# Nanobody design against a Cytophagales lipoprotein

Target, a lipoprotein from Cytophagales: MKFRLSYVFMVCILAAIVSCKKPNKTTDKPVVIKSLWQVDAKKSYASEEKVVIKFKNISPQALTIYDPLMVEVEQKLANEGSKTQWKKVRWLYCPCGASCPPPPRTMDIDQDQTKTFVWNKIEKWCDAQGKTAQQKATQGTYRLKLTYKNPKTSEREIHYQEFNIE

Starting nanobody, numbered sequentially: QVQLQESGGGLVQPGGSLRLSCAASGSVSNILNMGWYRQPPGKQREWVATIYSSGGTYYADSVKGRFAISRDNAKNTVYLQMNDLKPEDTAVYYCNALGFLDLSWGQGTQVTVSS

Predicted structure:
């Protein structure tokens, strides 16, 4: 019969020639960090796909993150002699040449709230003439750095969320 | 994506007042701060005021005491109250919203201060 999207995605489309495929199970399960965060992210993002990483506060209290405007994404470099090296992805939070507002030092995420990192995989910087330059992020391994306050110890803690760009 | 729509610009005499509005739609839960920039004729875009999701407000020195930024969370709208306007405040005013590595702009609203 017709291939119609009116069927639930779990219903295989009956094709006489090719076996029906269910939606791929490659959607990764959320990761729980120290009973504080539930992180929902894919292992890999396609070239046309935006990077979407969700952080849900699953603790019984508000959680503080540090330097929310200076969220760091790093690209893994090929390395041959010692430790893995990482390069910061360039990003602009205000226009080139403009005075910028002071960045907030912290942000609180209330219980059960989710904050979503969305990145269109465009690197941006100010060139020598003070104009915005940009380029697409290259294929490879990346990580997002989340710095937060441990609610029990008040110490800064870091979570790195690795992902690939295909 | 966050979509931003400014309104409230116009022509006003020196010493007058205007109130700009910026309505946000789309992925508004991901906004870290909203604010206003302006681009005077023949000059680069410059920062005017910012309001953070926490409620904190910050202003460029040139507008402190004359401009006030505020937010209506129910409407996802940010306002810029501009008082004691001067000819040097003439510019296209742009609303912006900042998320994680994502900076969105409105299309701008013209403010002209002239006698």
């Amino acid at each position: 019969m017709k291939f119609r999207l009116s069927y639930v995605f779990m219903v295989c489309i009956l094709a006489a020639i090719v076996s029906c495929k269910k939606p791929n199970k490659t959607t990764d399960k959320p990761v729980v960090i120290k009973s504080l965060w539930q992180v929902d992210a894919k292992k890999s993002y396609a070239s046309e796909e935006k990077v979407v990483i969700k952080f849900k506060n699953i603790s019984p209290q508000a959680l503080t993150i540090y330097d929310p405007l200076m969220v760091e994404v790093e690209q893994k470099l090929a390395n041959e002699g010692s430790k893995t090296q990482w390069k910061k992805v360039r990003w602009l939070y205000c226009p080139c040449g403009a005075s910028c507002p002071p960045p907030p030092r912290t942000m609180d995420i209330d219980q059960d709230q989710t904050k979503t990192f969305v990145w269109n995989k465009i690197e941006k910087w100010c060139d020598a003439q003070g104009k915005t330059a940009q380029q697409k992020a290259t294929q490879g391994t990346y990580r997002l750095k989340l710095t937060y306050k441990n609610p029990k110890t008040s110490e800064r803690e870091i979570h790195y969320q690795e992902f690939n760009i295909e | 994506q966050v979509q931003l729509q400014e309104s409230g610009g116009g022509l006003v005499q020196p010493g007058g007042s205007l109130r700009l509005s910026c309505a946000a739609s789309g992925s508004v839960s991901n906004i870290l701060n909203m604010g206003w920039y302006r681009q005077p004729p023949g000059k680069q875009r410059e920062w005017v005021a910012t309001i953070y999701s926490s409620g904190g407000t910050y202003y460029a020195d040139s507008v402190k005491g004359r401009f006030a930024i505020s937010r209506d969370n129910a409407k996802n709208t940010v306002y810029l109250q501009m008082n004691d306007l001067k000819p040097e405040d003439t510019a296209v005013y742009y609303c912006n919203a900042l998320g994680f590595l994502d900076l969105s702009w409105g299309q701008g609203t013209q403010v002209t201060v002239s006698s």

All structures and binding outcomes here are computed predictions, not measurements.

## Candidate 1

Q: Is the binder variant N33->Q/L101->M/L103->N a predicted gain, loss, or neutral for binding?

A: Gain; it becomes the working design. In CDR1, the longer Q33 rests against target L69, which N33 only grazed, and hydrogen-bonds to target Y93. In CDR3, M101 keeps leucine's hydrophobic partners, target V73, W91, F117 and W119, and adds a backbone hydrogen bond to W91. Position 103 stays peripheral. No single mutation can take the credit.

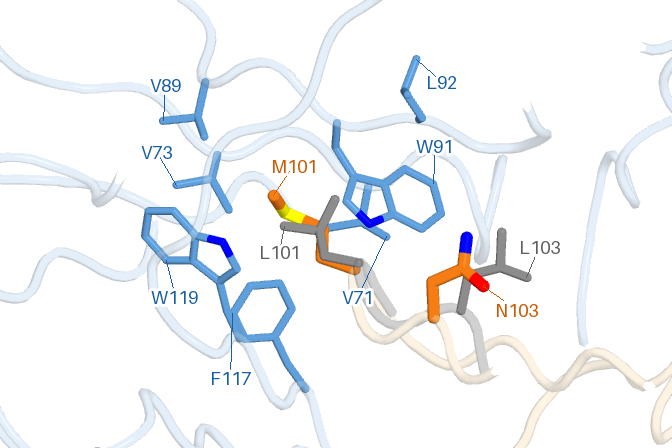
L101->M/L103->N near target V73, W91, F117 and W119, with old side chains gray, new ones orange and target residues blue. The close-ups each come from a single predicted structure, whose polar contacts are dashed; the text counts only contacts that most of the models share.

## Candidate 2

Q: Up, down, or flat: how does M101->L affect predicted binding?

A: Flat, so M101 stays. Leucine still meets target V73, F117 and W119 but loses W91. Either hydrophobic side chain seems adequate, suggesting that the earlier gain owes more to binder position 33 or 103.

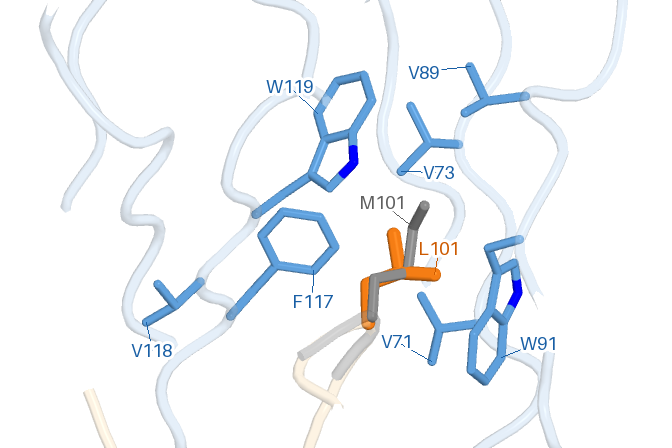
M101->L among target V73, W91, F117 and W119.

## Candidate 3

Q: What is the call on L32->Y: keep, cut, or indifferent?

A: Indifferent; predicted binding is flat, and L32 stays. This CDR1 position retains target L69 and M107, and the larger ring also reaches K115. Leucine apparently covers the useful surface already.

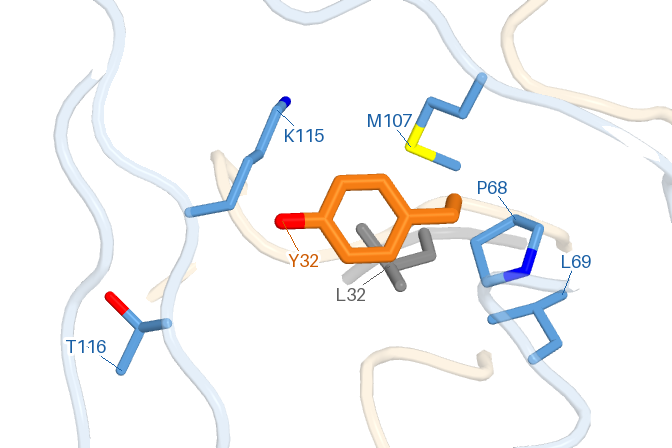
L32->Y beside target L69, M107 and K115.

## Candidate 4

Q: Is Y58->D/F100->N a gain, a loss, or neutral for modelled binding?

A: Neutral; neither is adopted. CDR2 position 58 still touches target P102. In CDR3, N100 gives up phenylalanine's contacts with target I65 and P68, keeps V71 and F117, and hydrogen-bonds to K115 and the T116 backbone. These polar bonds may offset the lost hydrophobic contact.

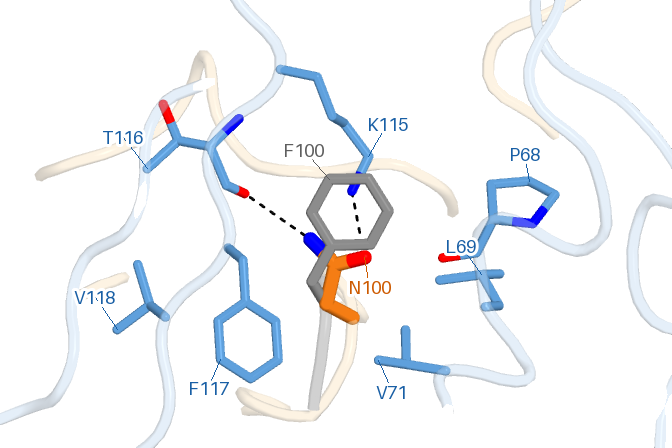
F100->N near target V71, K115, T116 and F117.

## Candidate 5

Q: Does Y52->W send predicted binding up, down, or leave it flat?

A: Flat, so Y52 stays. In CDR2, tyrosine hydrogen-bonds to the backbone of target P102 and lies against P104. Tryptophan keeps the bond and covers P102, P103 and P104. Aromatic rings stack well on proline, but the extra coverage brings no evident benefit.

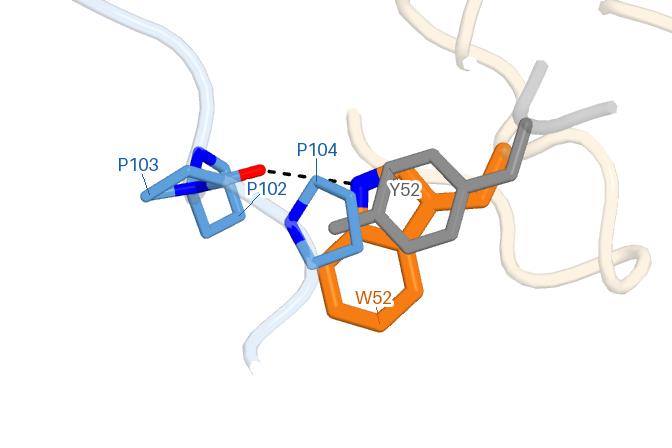
Y52->W alongside target P102, P103 and P104.

## Candidate 6

Q: Keep, cut, or indifferent on L32->R/F100->Y/N103->D?

A: Cut; predicted binding worsens sharply. R32 retains target L69 and M107 but puts a charge beside them. Y100 loses target I65, V71 and K115, and framework W47 loses target P102. D103 gains a salt bridge with target K124, evidently too little to compensate. The blame cannot be divided among the three.

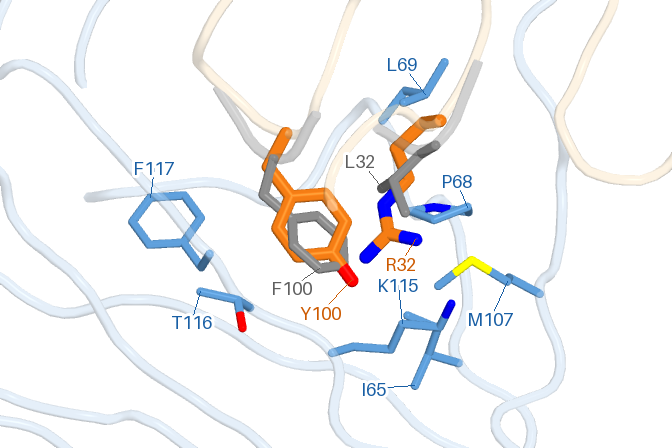
F100->Y/L32->R near target P68, L69, M107 and F117.

## Candidate 7

Q: For predicted binding, is Y52->A a gain, a loss, or neutral?

A: Neutral; the working design stands. Alanine loses both the bond to target P102 and the contact with P104. Binder Q33 also lets go of target L69 and Y93, while binder L32 picks up P68. Neither the tyrosine nor the Q33 hydrogen bond appears essential.

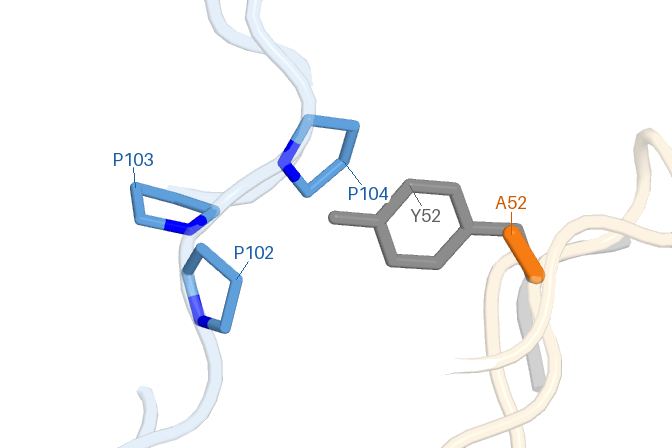
Y52->A opposite target P102, P103 and P104.

## Candidate 8

Q: Up, down, or flat: where does Y52->F/F100->Y/N103->T take expected binding?

A: Down, so it is discarded. F52 keeps target P104 but lacks the hydroxyl to bond with P102. Y100 holds only target P68 and F117, and T103 merely brushes target W91 after the change from asparagine. Since binder position 52 tolerates even alanine, the other two mutations are likelier causes.

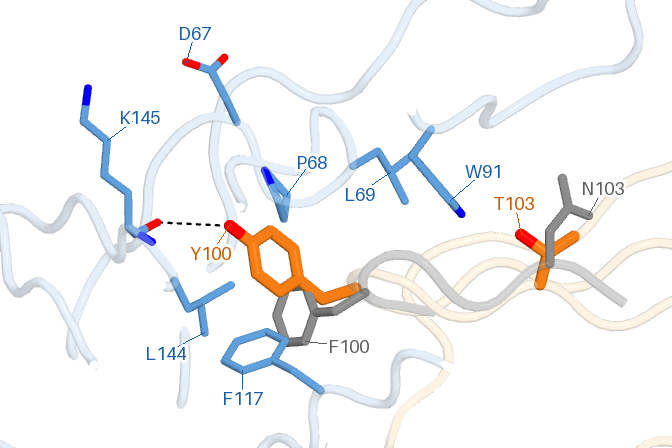
F100->Y/N103->T near target P68, W91 and F117.

## Candidate 9

Q: What is the call on Y52->I/L98->F/D102->F: keep, cut, or indifferent?

A: Cut; modelled binding worsens greatly. Neither I52 nor F102 holds a steady target contact. In CDR3, F98 meets the same target L69 and Y93 as leucine did. Framework Y37 and W47 lose target P95 and C100, respectively. Added bulk may shift the binder, though no mutation is isolated.

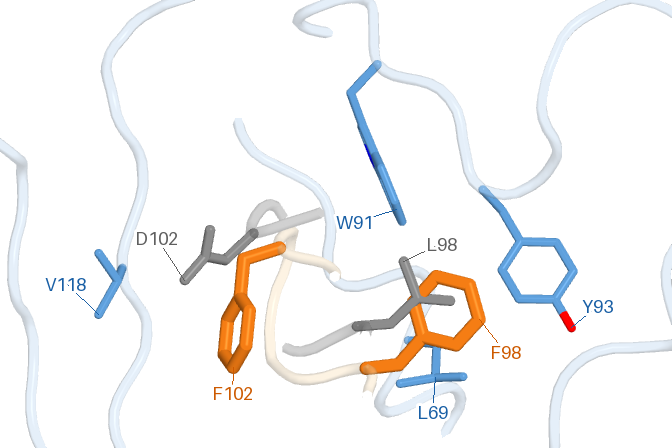
L98->F/D102->F near target L69, W91, Y93 and V118.

## Candidate 10

Q: Is L32->A/S53->L/N103->V a predicted gain, loss, or neutral?

A: Loss; all three are dropped. A32 scarcely reaches target L69 and M107. In CDR2, L53 loses serine's faint contact with M107, while V103 settles against target W91. Losing leucine's hydrophobic cover at binder position 32 is a plausible but unproven cause.

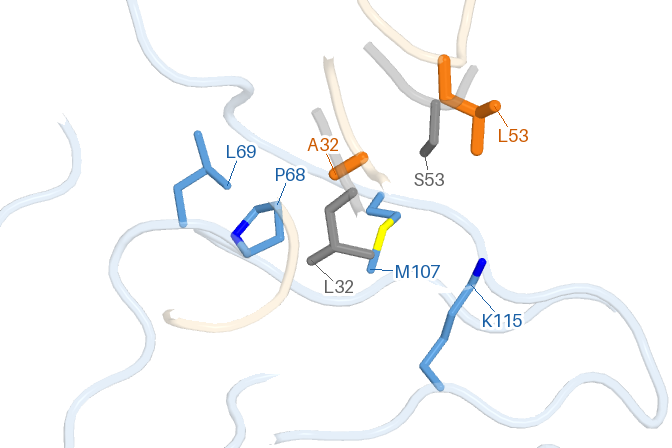
L32->A/S53->L near target P68, L69, M107 and K115.

## Candidate 11

Q: With Y52->Q, is predicted binding up, down, or flat?

A: Flat, and Y52 remains. Glutamine's amide can donate a hydrogen bond as tyrosine's hydroxyl does, and it preserves both the bond to target P102 and the P104 contact. The position again looks permissive.

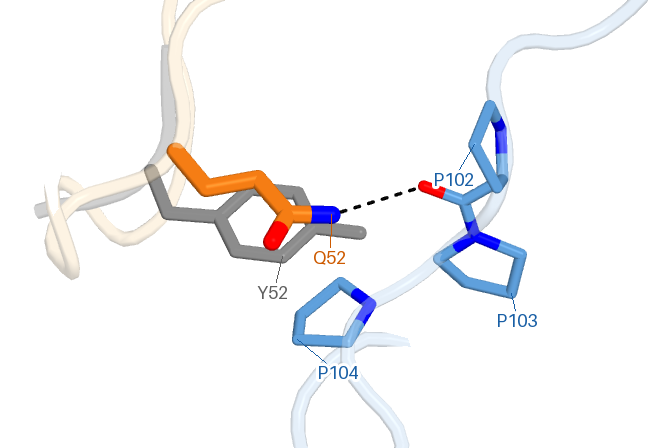
Y52->Q beside target P102, P103 and P104.

## Candidate 12

Q: Keep, cut, or indifferent on T50->D/S53->V/F100->W?

A: Cut; expected binding falls steeply. In CDR2, D50 weakens threonine's contact with target P101, and V53 has no stable partner. W100 newly reaches target F55, M107 and L146 but leaves K115 and T116. Binder Q33 and W47 also lose contacts. The larger ring may displace the binder, or the new charge may be unwelcome.

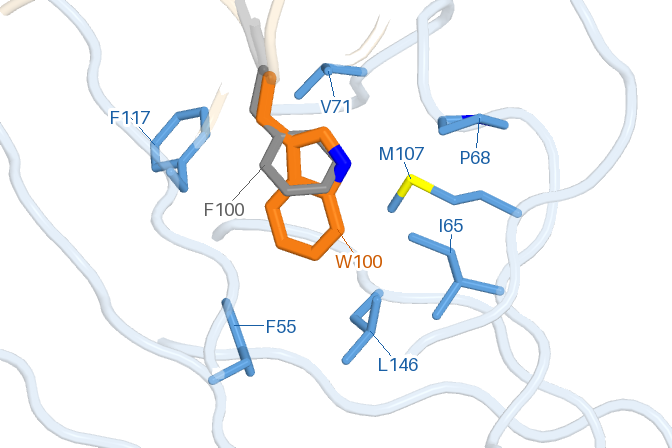
F100->W among target F55, I65, V71, F117 and L146.

## Candidate 13

Q: Is D102->Q a gain, a loss, or neutral for computed binding?

A: Gain; Q102 joins the working design. This CDR3 aspartate only skimmed target W91 and V118, whereas glutamine lies against V118. A longer, uncharged side chain probably suits that nonpolar neighbor better.

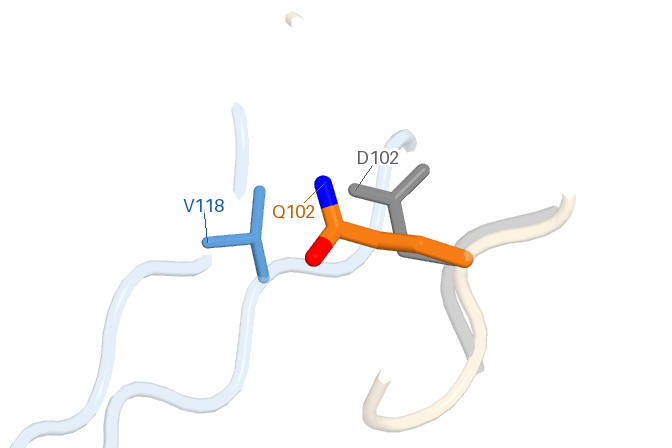
D102->Q next to target V118.

## Candidate 14

Q: Up, down, or flat: how does S29->D/S53->N/F100->Y affect predicted binding?

A: Far down, so it is discarded. CDR1 position 29 still only grazes target K115, and position 53 remains out of contact. Y100 keeps phenylalanine's partners and adds a backbone hydrogen bond with target V118, although binder Q102 loses that residue. The contacts do not explain so large a drop.

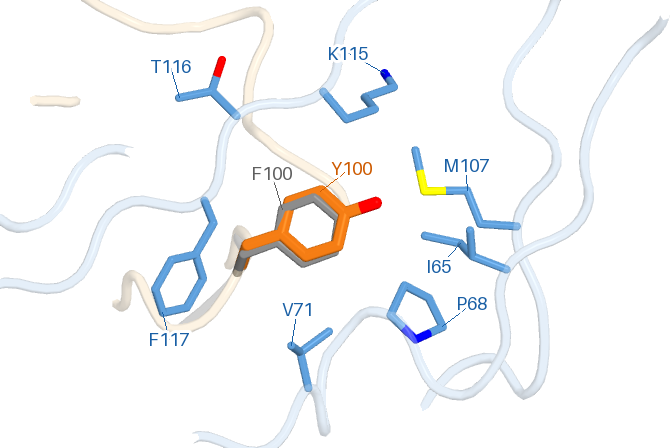
F100->Y among target I65, P68, V71, M107 and F117.

## Candidate 15

Q: What is the call on N30->L/Y58->S: keep, cut, or indifferent?

A: Keep; predicted binding improves, and both enter the working design. In CDR1, L30 fits against target T116 and V118, which asparagine had only brushed. S58 nearly gives up tyrosine's contact with target P102. Better hydrophobic cover from L30 is a reasonable explanation, but the two mutations are not separated.

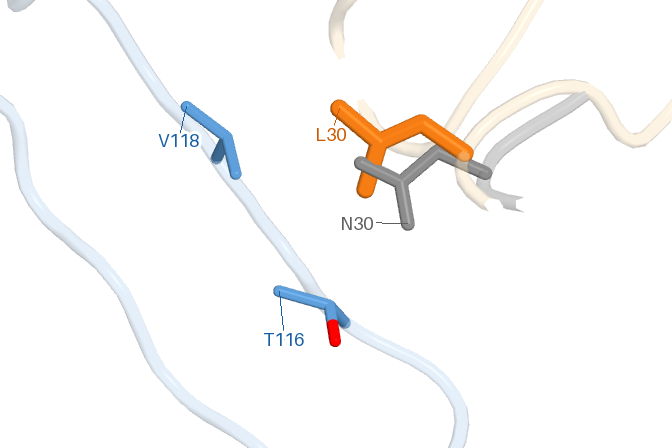
N30->L against target T116 and V118.

## The final design

Candidate 15 is the best overall, with a confidently modelled interface and predicted binding far better than the start. It carries N30->L/N33->Q/Y58->S/L101->M/D102->Q/L103->N.

Final sequence: QVQLQESGGGLVQPGGSLRLSCAASGSVSLILQMGWYRQPPGKQREWVATIYSSGGTSYADSVKGRFAISRDNAKNTVYLQMNDLKPEDTAVYYCNALGFMQNSWGQGTQVTVSS

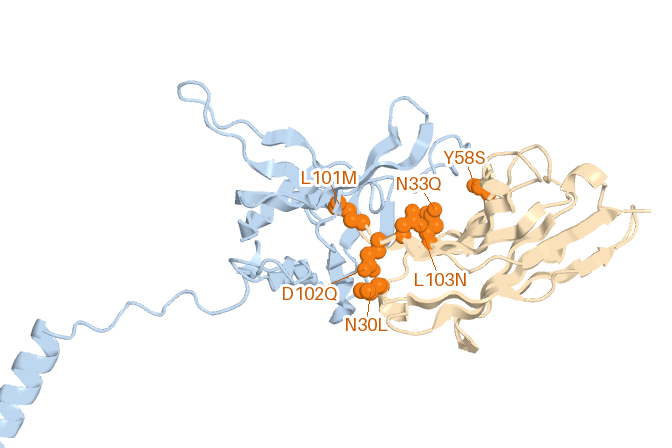
The final complex, with the target pale blue, the binder pale orange and side chains that differ from the start as orange spheres.

## What this target wants

The predictions favor a largely hydrophobic interface. Binder F100 covers target I65, P68, V71 and F117, while methionine or leucine at 101 meets V73, F117 and W119. Binder L32 and L98 share target L69, with Q33 reaching Y93. Binder Y37, W47, T50 and W105 hold the target's proline-rich loop from P95 to P102.

Beside target V118, the predictions favor uncharged side chains with reach: glutamine at binder position 102, the only isolated gain, and probably leucine at 30. Binder position 52 accepts large, small or polar residues, and 58 seems not to need a ring.

Tyrosine or tryptophan at binder position 100, arginine or alanine at 32, aspartate at 50, phenylalanine at 98 or 102, and replacements for S53 or N103 appear only in candidates predicted to bind worse. They are best avoided, with the caveat that each came alongside other mutations.